Client: A helix-borne tryptophan stands out at this site on the target, an antibiotic biosynthesis monooxygenase from a Steroidobacteraceae bacterium. The binder is a nanobody.

The target sequence is: MYRIVWEYDVRPEQITQFEQVYSSEGLWAQFFRNSADYIGTELFRATGETRRYITLDRWRSRAAYEAFRKTFAADYAHLDEWCERLVEHERTLGVTDDGKD

The starting nanobody is: QVQLQESGGGLVQAGGSLRLSCAASGNTFSIAGMGWYRQAPGKEREFVAGILFGGPNYADSVKGRFTISRDNAKNTVYLQMNSLKPEDTAVYYCAALFGEGAKFYWGQGTQVTVSS

Here is the predicted structure of the unmutated complex.
Amino acid sequence: MYRIVWEYDVRPEQITQFEQVYSSEGLWAQFFRNSADYIGTELFRATGETRRYITLDRWRSRAAYEAFRKTFAADYAHLDEWCERLVEHERTLGVTDDGKD
Amino acid sequence: QVQLQESGGGLVQAGGSLRLSCAASGNTFSIAGMGWYRQAPGKEREFVAGILFGGPNYADSVKGRFTISRDNAKNTVYLQMNSLKPEDTAVYYCAALFGEGAKFYWGQGTQVTVSS
Repeated sequence: MYRIVWEYDVRPEQITQFEQVYSSEGLWAQFFRNSADYIGTELFRATGETRRYITLDRWRSRAAYEAFRKTFAADYAHLDEWCERLVEHERTLGVTDDGKD
Repeated sequence: QVQLQESGGGLVQAGGSLRLSCAASGNTFSIAGMGWYRQAPGKEREFVAGILFGGPNYADSVKGRFTISRDNAKNTVYLQMNSLKPEDTAVYYCAALFGEGAKFYWGQGTQVTVSS
């Protein structure tokens, strides 16, 4: 299983929209569901913070995620353009790949 | 399926204004966002403005000059373009983003030409 952990500092006026877009049933999750190898996304708000969020994206494998990024590159970029103004900063906290065979 | 119909393009002098409209028809229940892209000759299609779940977003090149609005009852998005410059000359494409599958739908485009 391949896991990607993201952290976001969300613009205060965009919190409601951010939660709608990045939730487990939100726009990014719906986009990733175009791959049968996408497992799911979880959205967390950091304890004691009002605008810091973490997502955990789960994919069957790193190869599946990379193939999705290649196949859907244009739509990924378009969706990014619509979402970039929801946050002040975003960064990858890390990835885990347990590579289970 | 959804169909998008743009209108309001044309020829205008630099410093002038135009208002673009894009009406969505068909299965519009799942539209999460509507917006505009543009493509100048020999260039890639670029984002101009979009409304996603009611919140507007703008490309830096148009901030303060362009205003996007949406009439949900009519499934129509508008782009008010003020202080137009020759570099705004492009075909402007309406885009609709569906919540389910995050699918993009595109209009046929409308030409905007800004003369100096």

How do they meet?

Consultant: Every structure and binding outcome here comes from computation, and none from measurement. Numbering runs sequentially along each chain, without an antibody scheme.

That tryptophan is the target's W82, surrounded by the binder's Y37, F47, L52, L97 and F104. Binder Y37 also hydrogen-bonds to target E81 and W82. Farther out, binder F53 rests on target Q20 and V21, binder A102 on target L27 and F31, and binder W106 on target H78. The target's R85 meets the binder's N57, Y58 and D60, with the like charge of binder K63 nearby.

Client: What does G33M/N57Q do to the nanobody?

Consultant: Predicted affinity falls sharply. Originally, binder G33 in CDR1 just grazes target W82, and binder N57 in CDR2 lies against target R85. The mutant has no reliable bound arrangement, so its contacts are unknown. Methionine may crowd the tryptophan, but either change could be responsible.

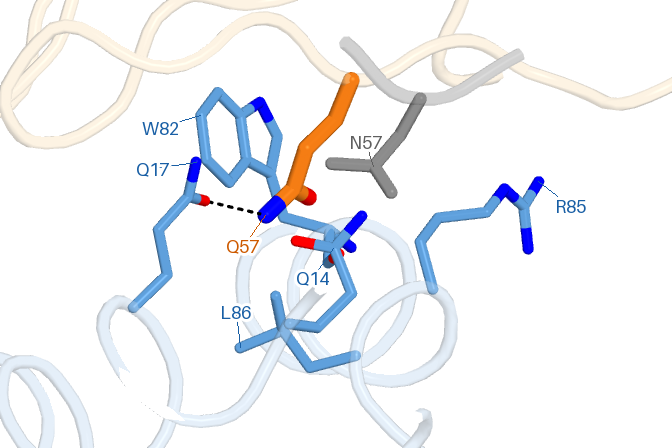
The N57Q change is shown near target Q17, W82, R85 and L86, with the old side chain gray, the new one orange and target residues blue. In every panel, a dashed line is a polar contact in that particular model; the description keeps to bonds found in a majority of the models.

Client: How about F104Y?

Consultant: It is predicted to impair binding severely. Binder F104, in CDR3, nestles among target H78, L79 and W82, whereas the tyrosine mutant cannot be placed with confidence. Tyrosine adds only a hydroxyl, so I infer that this spot lacks either room or a hydrogen-bond partner for it.

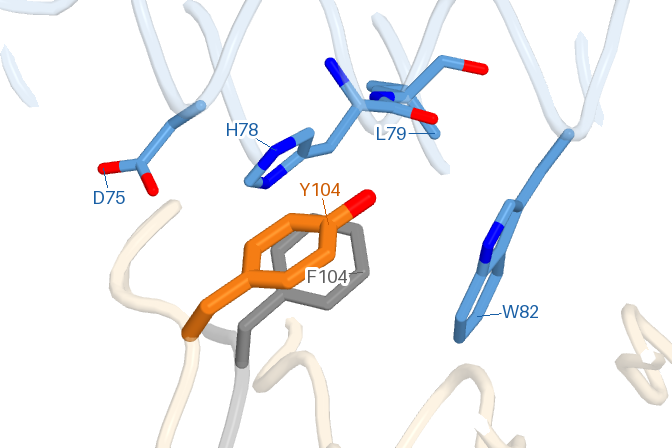
The F104Y change is shown with target D75, H78, L79 and W82.

Client: And G35M?

Consultant: Predicted affinity falls far below that of the starting design, which stays in place. Binder G35, in CDR1, has only a glancing contact with target W82, and no dependable complex emerges with methionine. Having no side chain, glycine may leave space that the tryptophan needs.

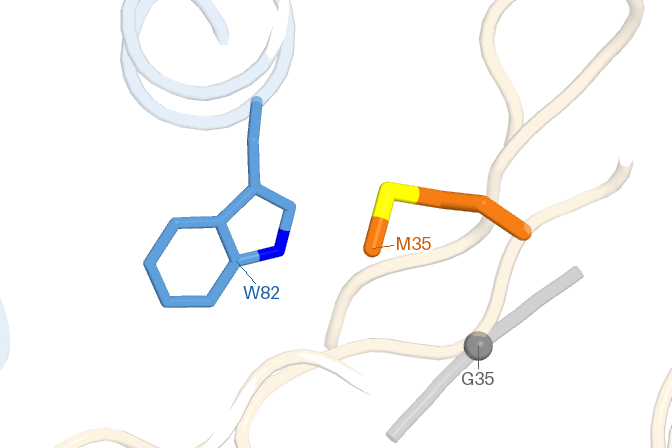
The G35M change appears beside target W82.

Client: What happens with G99Y?

Consultant: This change is predicted to improve binding, and the mutant becomes the best design so far. Binder G99, in CDR3, scarcely reaches target L27 and Q30. Tyrosine lies against target Q30 and hydrogen-bonds to it and to the backbone of target E25. A ring with a polar tip seems well suited to this polar edge of the site.

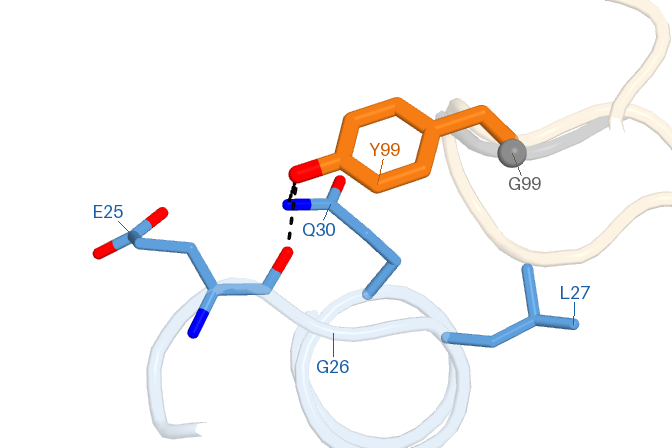
The G99Y change is shown with target E25, G26, L27 and Q30.

Client: Building on that, what about G33D/Y99W?

Consultant: Predicted affinity falls steeply, so the G99Y design is kept. Binder W99 settles on target G26 and L27, without the tyrosine's hydrogen bonds. Binder D33 presses on target W82, which glycine only brushed, and binder L52 gains contact with target L86. Losing those bonds could be costly, as could putting a carboxylate against an aromatic surface, and this mutant cannot separate the two.

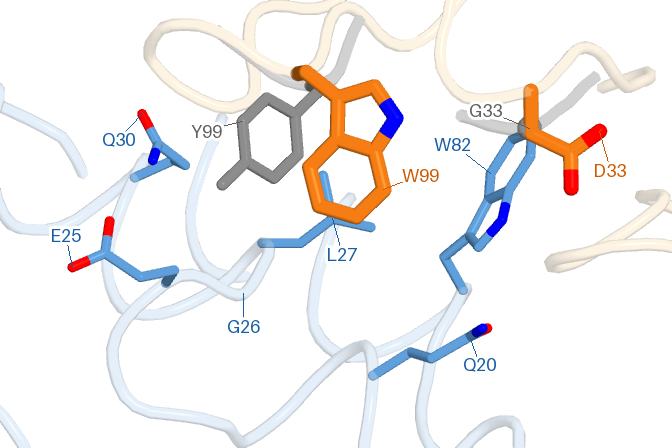
The G33D/Y99W changes are shown with target E25, G26, L27, Q30 and W82.

Client: How does G101L fare?

Consultant: It is predicted to impair binding greatly. Binder G101, in CDR3, hydrogen-bonds through its backbone to target N34. Leucine keeps that bond and adds packing against the same residue, so the contacts do not explain the loss. A branched, oily side chain may be a poor match for these polar surroundings.

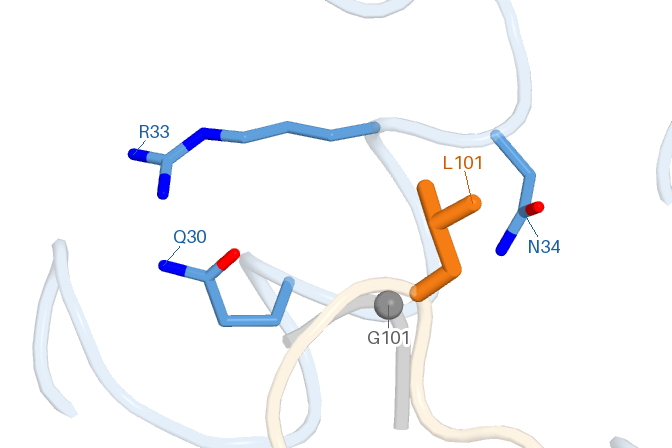
The G101L change appears near target Q30, R33 and N34.

Client: What about F98R/G101N?

Consultant: Predicted affinity rises, and both changes join Y99 in the best design so far. Binder N101 retains the backbone bond to target N34, adds another to target Q30 and rests against N34. Binder position 98, also in CDR3, only skims target L27 as either phenylalanine or arginine. Elsewhere, binder N57 gains a hydrogen bond to the backbone of target E81, while binder Y37 loses one to the backbone of target H78. An amide plausibly suits this polar patch, but this mutant alone cannot assign the credit.

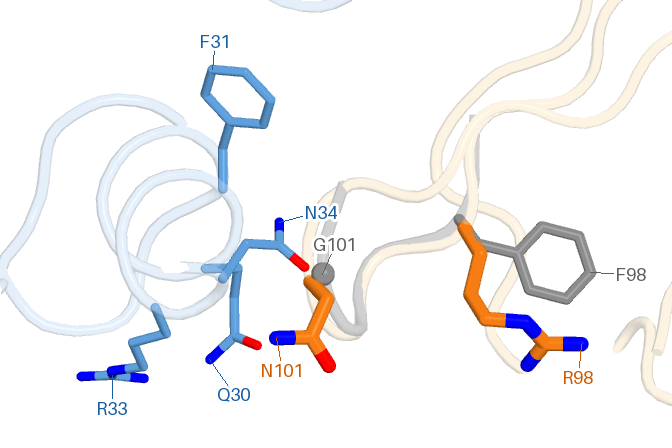
The F98R/G101N changes are shown with target Q30, F31, R33 and N34.

Client: What comes of S30G/I31L?

Consultant: Predicted affinity is about level with the best design so far, and neither change is kept. These binder positions in CDR1 make no lasting contact with the target before or after, which probably explains their tolerance.

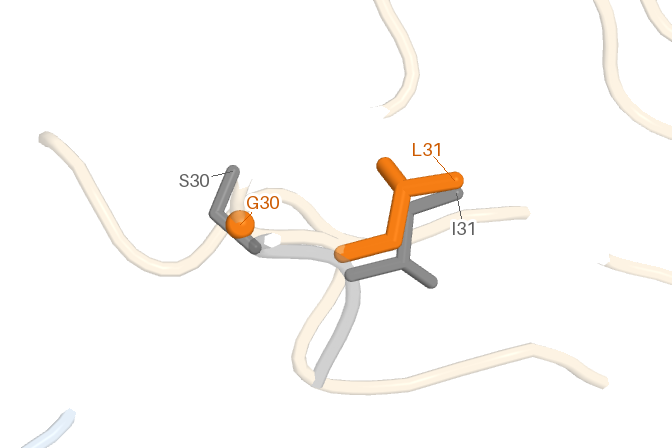
The S30G/I31L changes are shown with no target residue close enough to draw.

Client: And F29S?

Consultant: Predicted binding is essentially unchanged, so F29 stays. Neither the large ring nor the small polar serine engages the target steadily from this CDR1 position. Binder N57 loses its bond to the backbone of target E81, which suggests that this bond matters little.

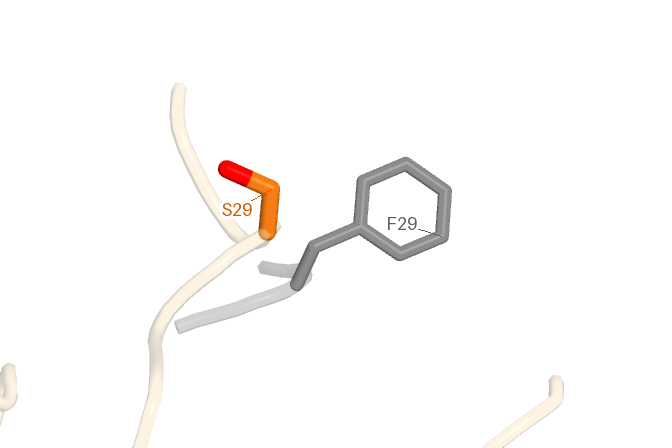
The F29S change is shown without target residues, as none is near enough.

Client: What does F53P/A95R do?

Consultant: The pair is predicted to impair binding badly. Beforehand, binder F53 in CDR2 covers target Q20 and V21, and binder A95, at the base of CDR3, lightly touches target W82. Afterward, there is no trustworthy placement on the target. Proline removes the aromatic ring and constrains the backbone, while arginine brings bulk and charge near the tryptophan. Either might account for the loss.

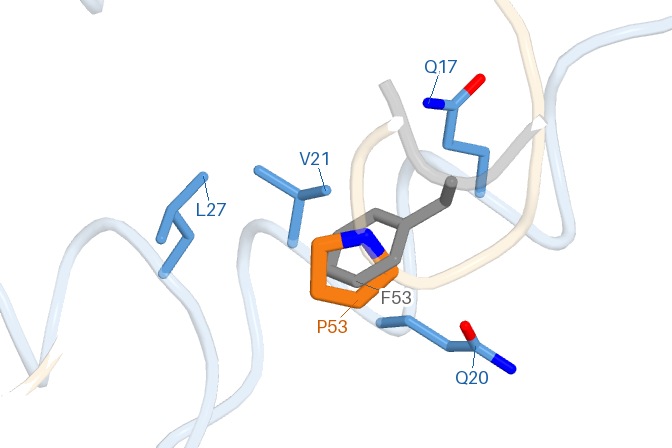
The F53P change is shown with target Q17, Q20, V21 and L27.

Client: How about G35E?

Consultant: Predicted affinity falls a long way. Binder G35 sits at the very limit of contact with target W82, and with glutamate the bound arrangement becomes uncertain. Since hydrophobic methionine and charged glutamate fare alike here, size or the loss of glycine's flexibility is a likelier cause than charge alone.

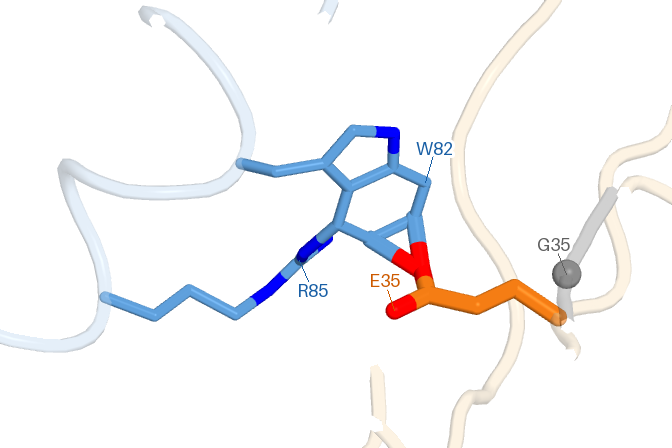
The G35E change appears with target W82 and R85.

Client: What is the outcome for M34L/I51M?

Consultant: Predicted affinity holds steady, and the changes are not carried forward. Binder positions 34 in CDR1 and 51 in CDR2 have only marginal contact with target W82, before and after. Both usually face into a nanobody's core, where exchanging similar hydrophobic residues may leave the binding surface intact.

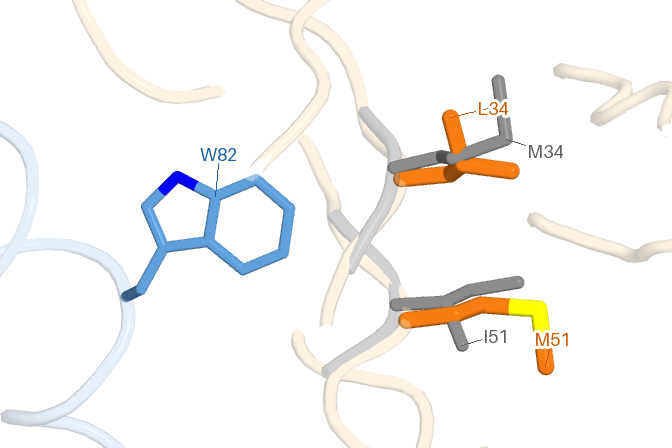
The M34L/I51M changes are shown near target W82.

Client: And I31L by itself?

Consultant: It makes no appreciable difference to predicted binding and is not adopted. Leucine, like isoleucine, finds no stable partner on the target. Binder Y37 regains its hydrogen bond to the backbone of target H78, without evident benefit.

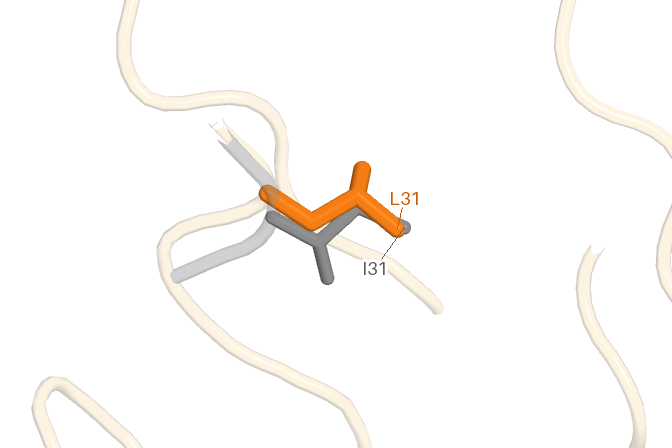
The I31L change is shown with no target residue within drawing range.

Client: What about G55Q/N101Q?

Consultant: Predicted affinity stays about the same, so the best design so far stands. In CDR2, binder Q55 leans on target Q17, which glycine hardly reached. Binder Q101 reproduces asparagine's contacts with target Q30 and N34, so a longer amide seems acceptable there.

The backbone of binder L52 also gains a hydrogen bond to target Q17. Binder Y37 trades its bond to target E81 for one to the backbone of H78, and binder N57 loses its bond to the backbone of target E81. These gains and losses may cancel, or each may be minor.

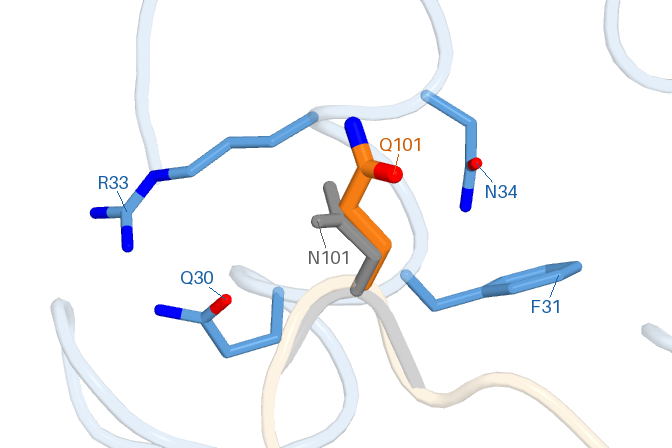
The N101Q change is shown with target Q30, F31, R33 and N34.

Client: How does I51V/A95W turn out?

Consultant: There is a large fall in predicted affinity. Binder I51 and A95 both just graze target W82, and the mutant yields no credible complex. Position 51 tolerates methionine, whereas both mutants with a bulky residue at 95 fare poorly. I therefore suspect crowding at 95, although no mutant changes it alone.

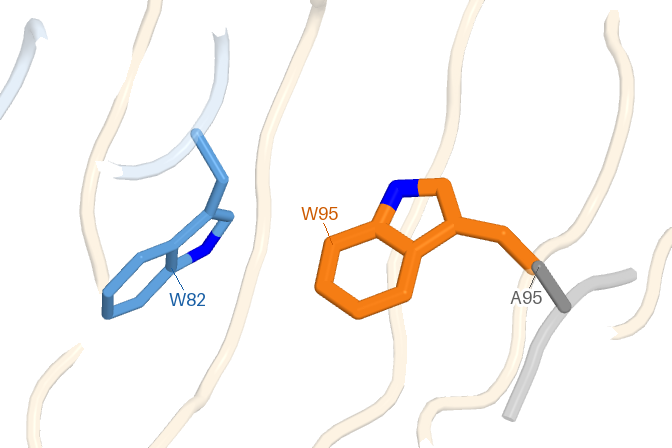
The A95W change appears beside target W82.

Client: What happens with I31L/N101G?

Consultant: Predicted binding is much as before, and neither change is kept. Binder position 31 still has no steady contact. Glycine at binder position 101 keeps the backbone bond to target N34 but gives up the packing there and the bond to target Q30. Binder Y37 again bonds to the backbone of target H78.

Since I31L alone is neutral, asparagine's extra contacts appear dispensable. That points toward F98R as the source of the earlier gain, though arginine's slight contact does not explain why.

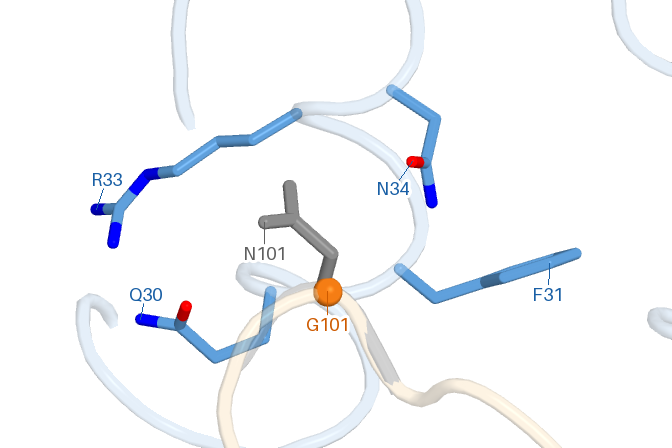
The N101G change is shown with target Q30, F31, R33 and N34.

Client: Which design is best overall?

Consultant: It is the nanobody carrying F98R/G99Y/G101N. Its predicted affinity is far above that of the start, and its modelled interface is moderately confident.

Its sequence is: QVQLQESGGGLVQAGGSLRLSCAASGNTFSIAGMGWYRQAPGKEREFVAGILFGGPNYADSVKGRFTISRDNAKNTVYLQMNSLKPEDTAVYYCAALRYENAKFYWGQGTQVTVSS

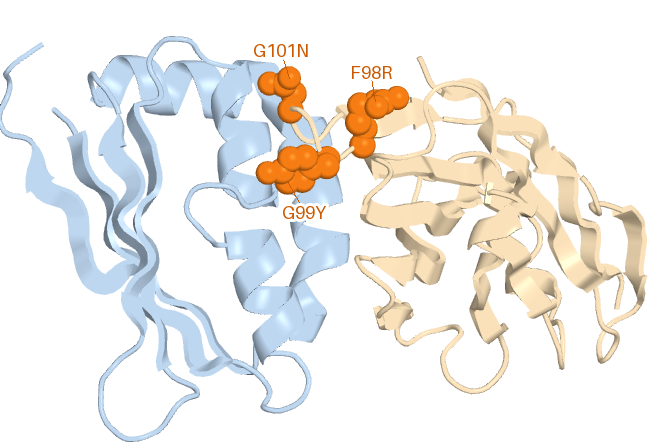
The whole complex shows the target in pale blue and the binder in pale orange, with the F98R/G99Y/G101N side chains as orange spheres.

Client: So what does this target want from a binder?

Consultant: The predictions favor an aromatic and aliphatic cradle for target W82, formed by binder Y37, F47, L52, L97 and F104. Binder F53, A102 and W106 extend the packing across the surrounding helical surface. Most of these roles are inferred from contacts alone, but at 104 phenylalanine is strongly preferred to tyrosine.

Near the tryptophan, the predictions favor leaving room, with glycine at binder position 35 and probably small residues at 33 and 95. A faint contact there does not mean that there is space to fill.

At the polar edge, they favor tyrosine at binder position 99, bonding to target E25 and Q30, and probably arginine at 98. Binder position 101 accepts glycine, asparagine or glutamine, while binder positions 29 to 31 tolerate the changes tried and gain nothing. The things to avoid are leucine at 101, a hydroxyl on the ring at 104, and added bulk or charge at the small positions facing target W82.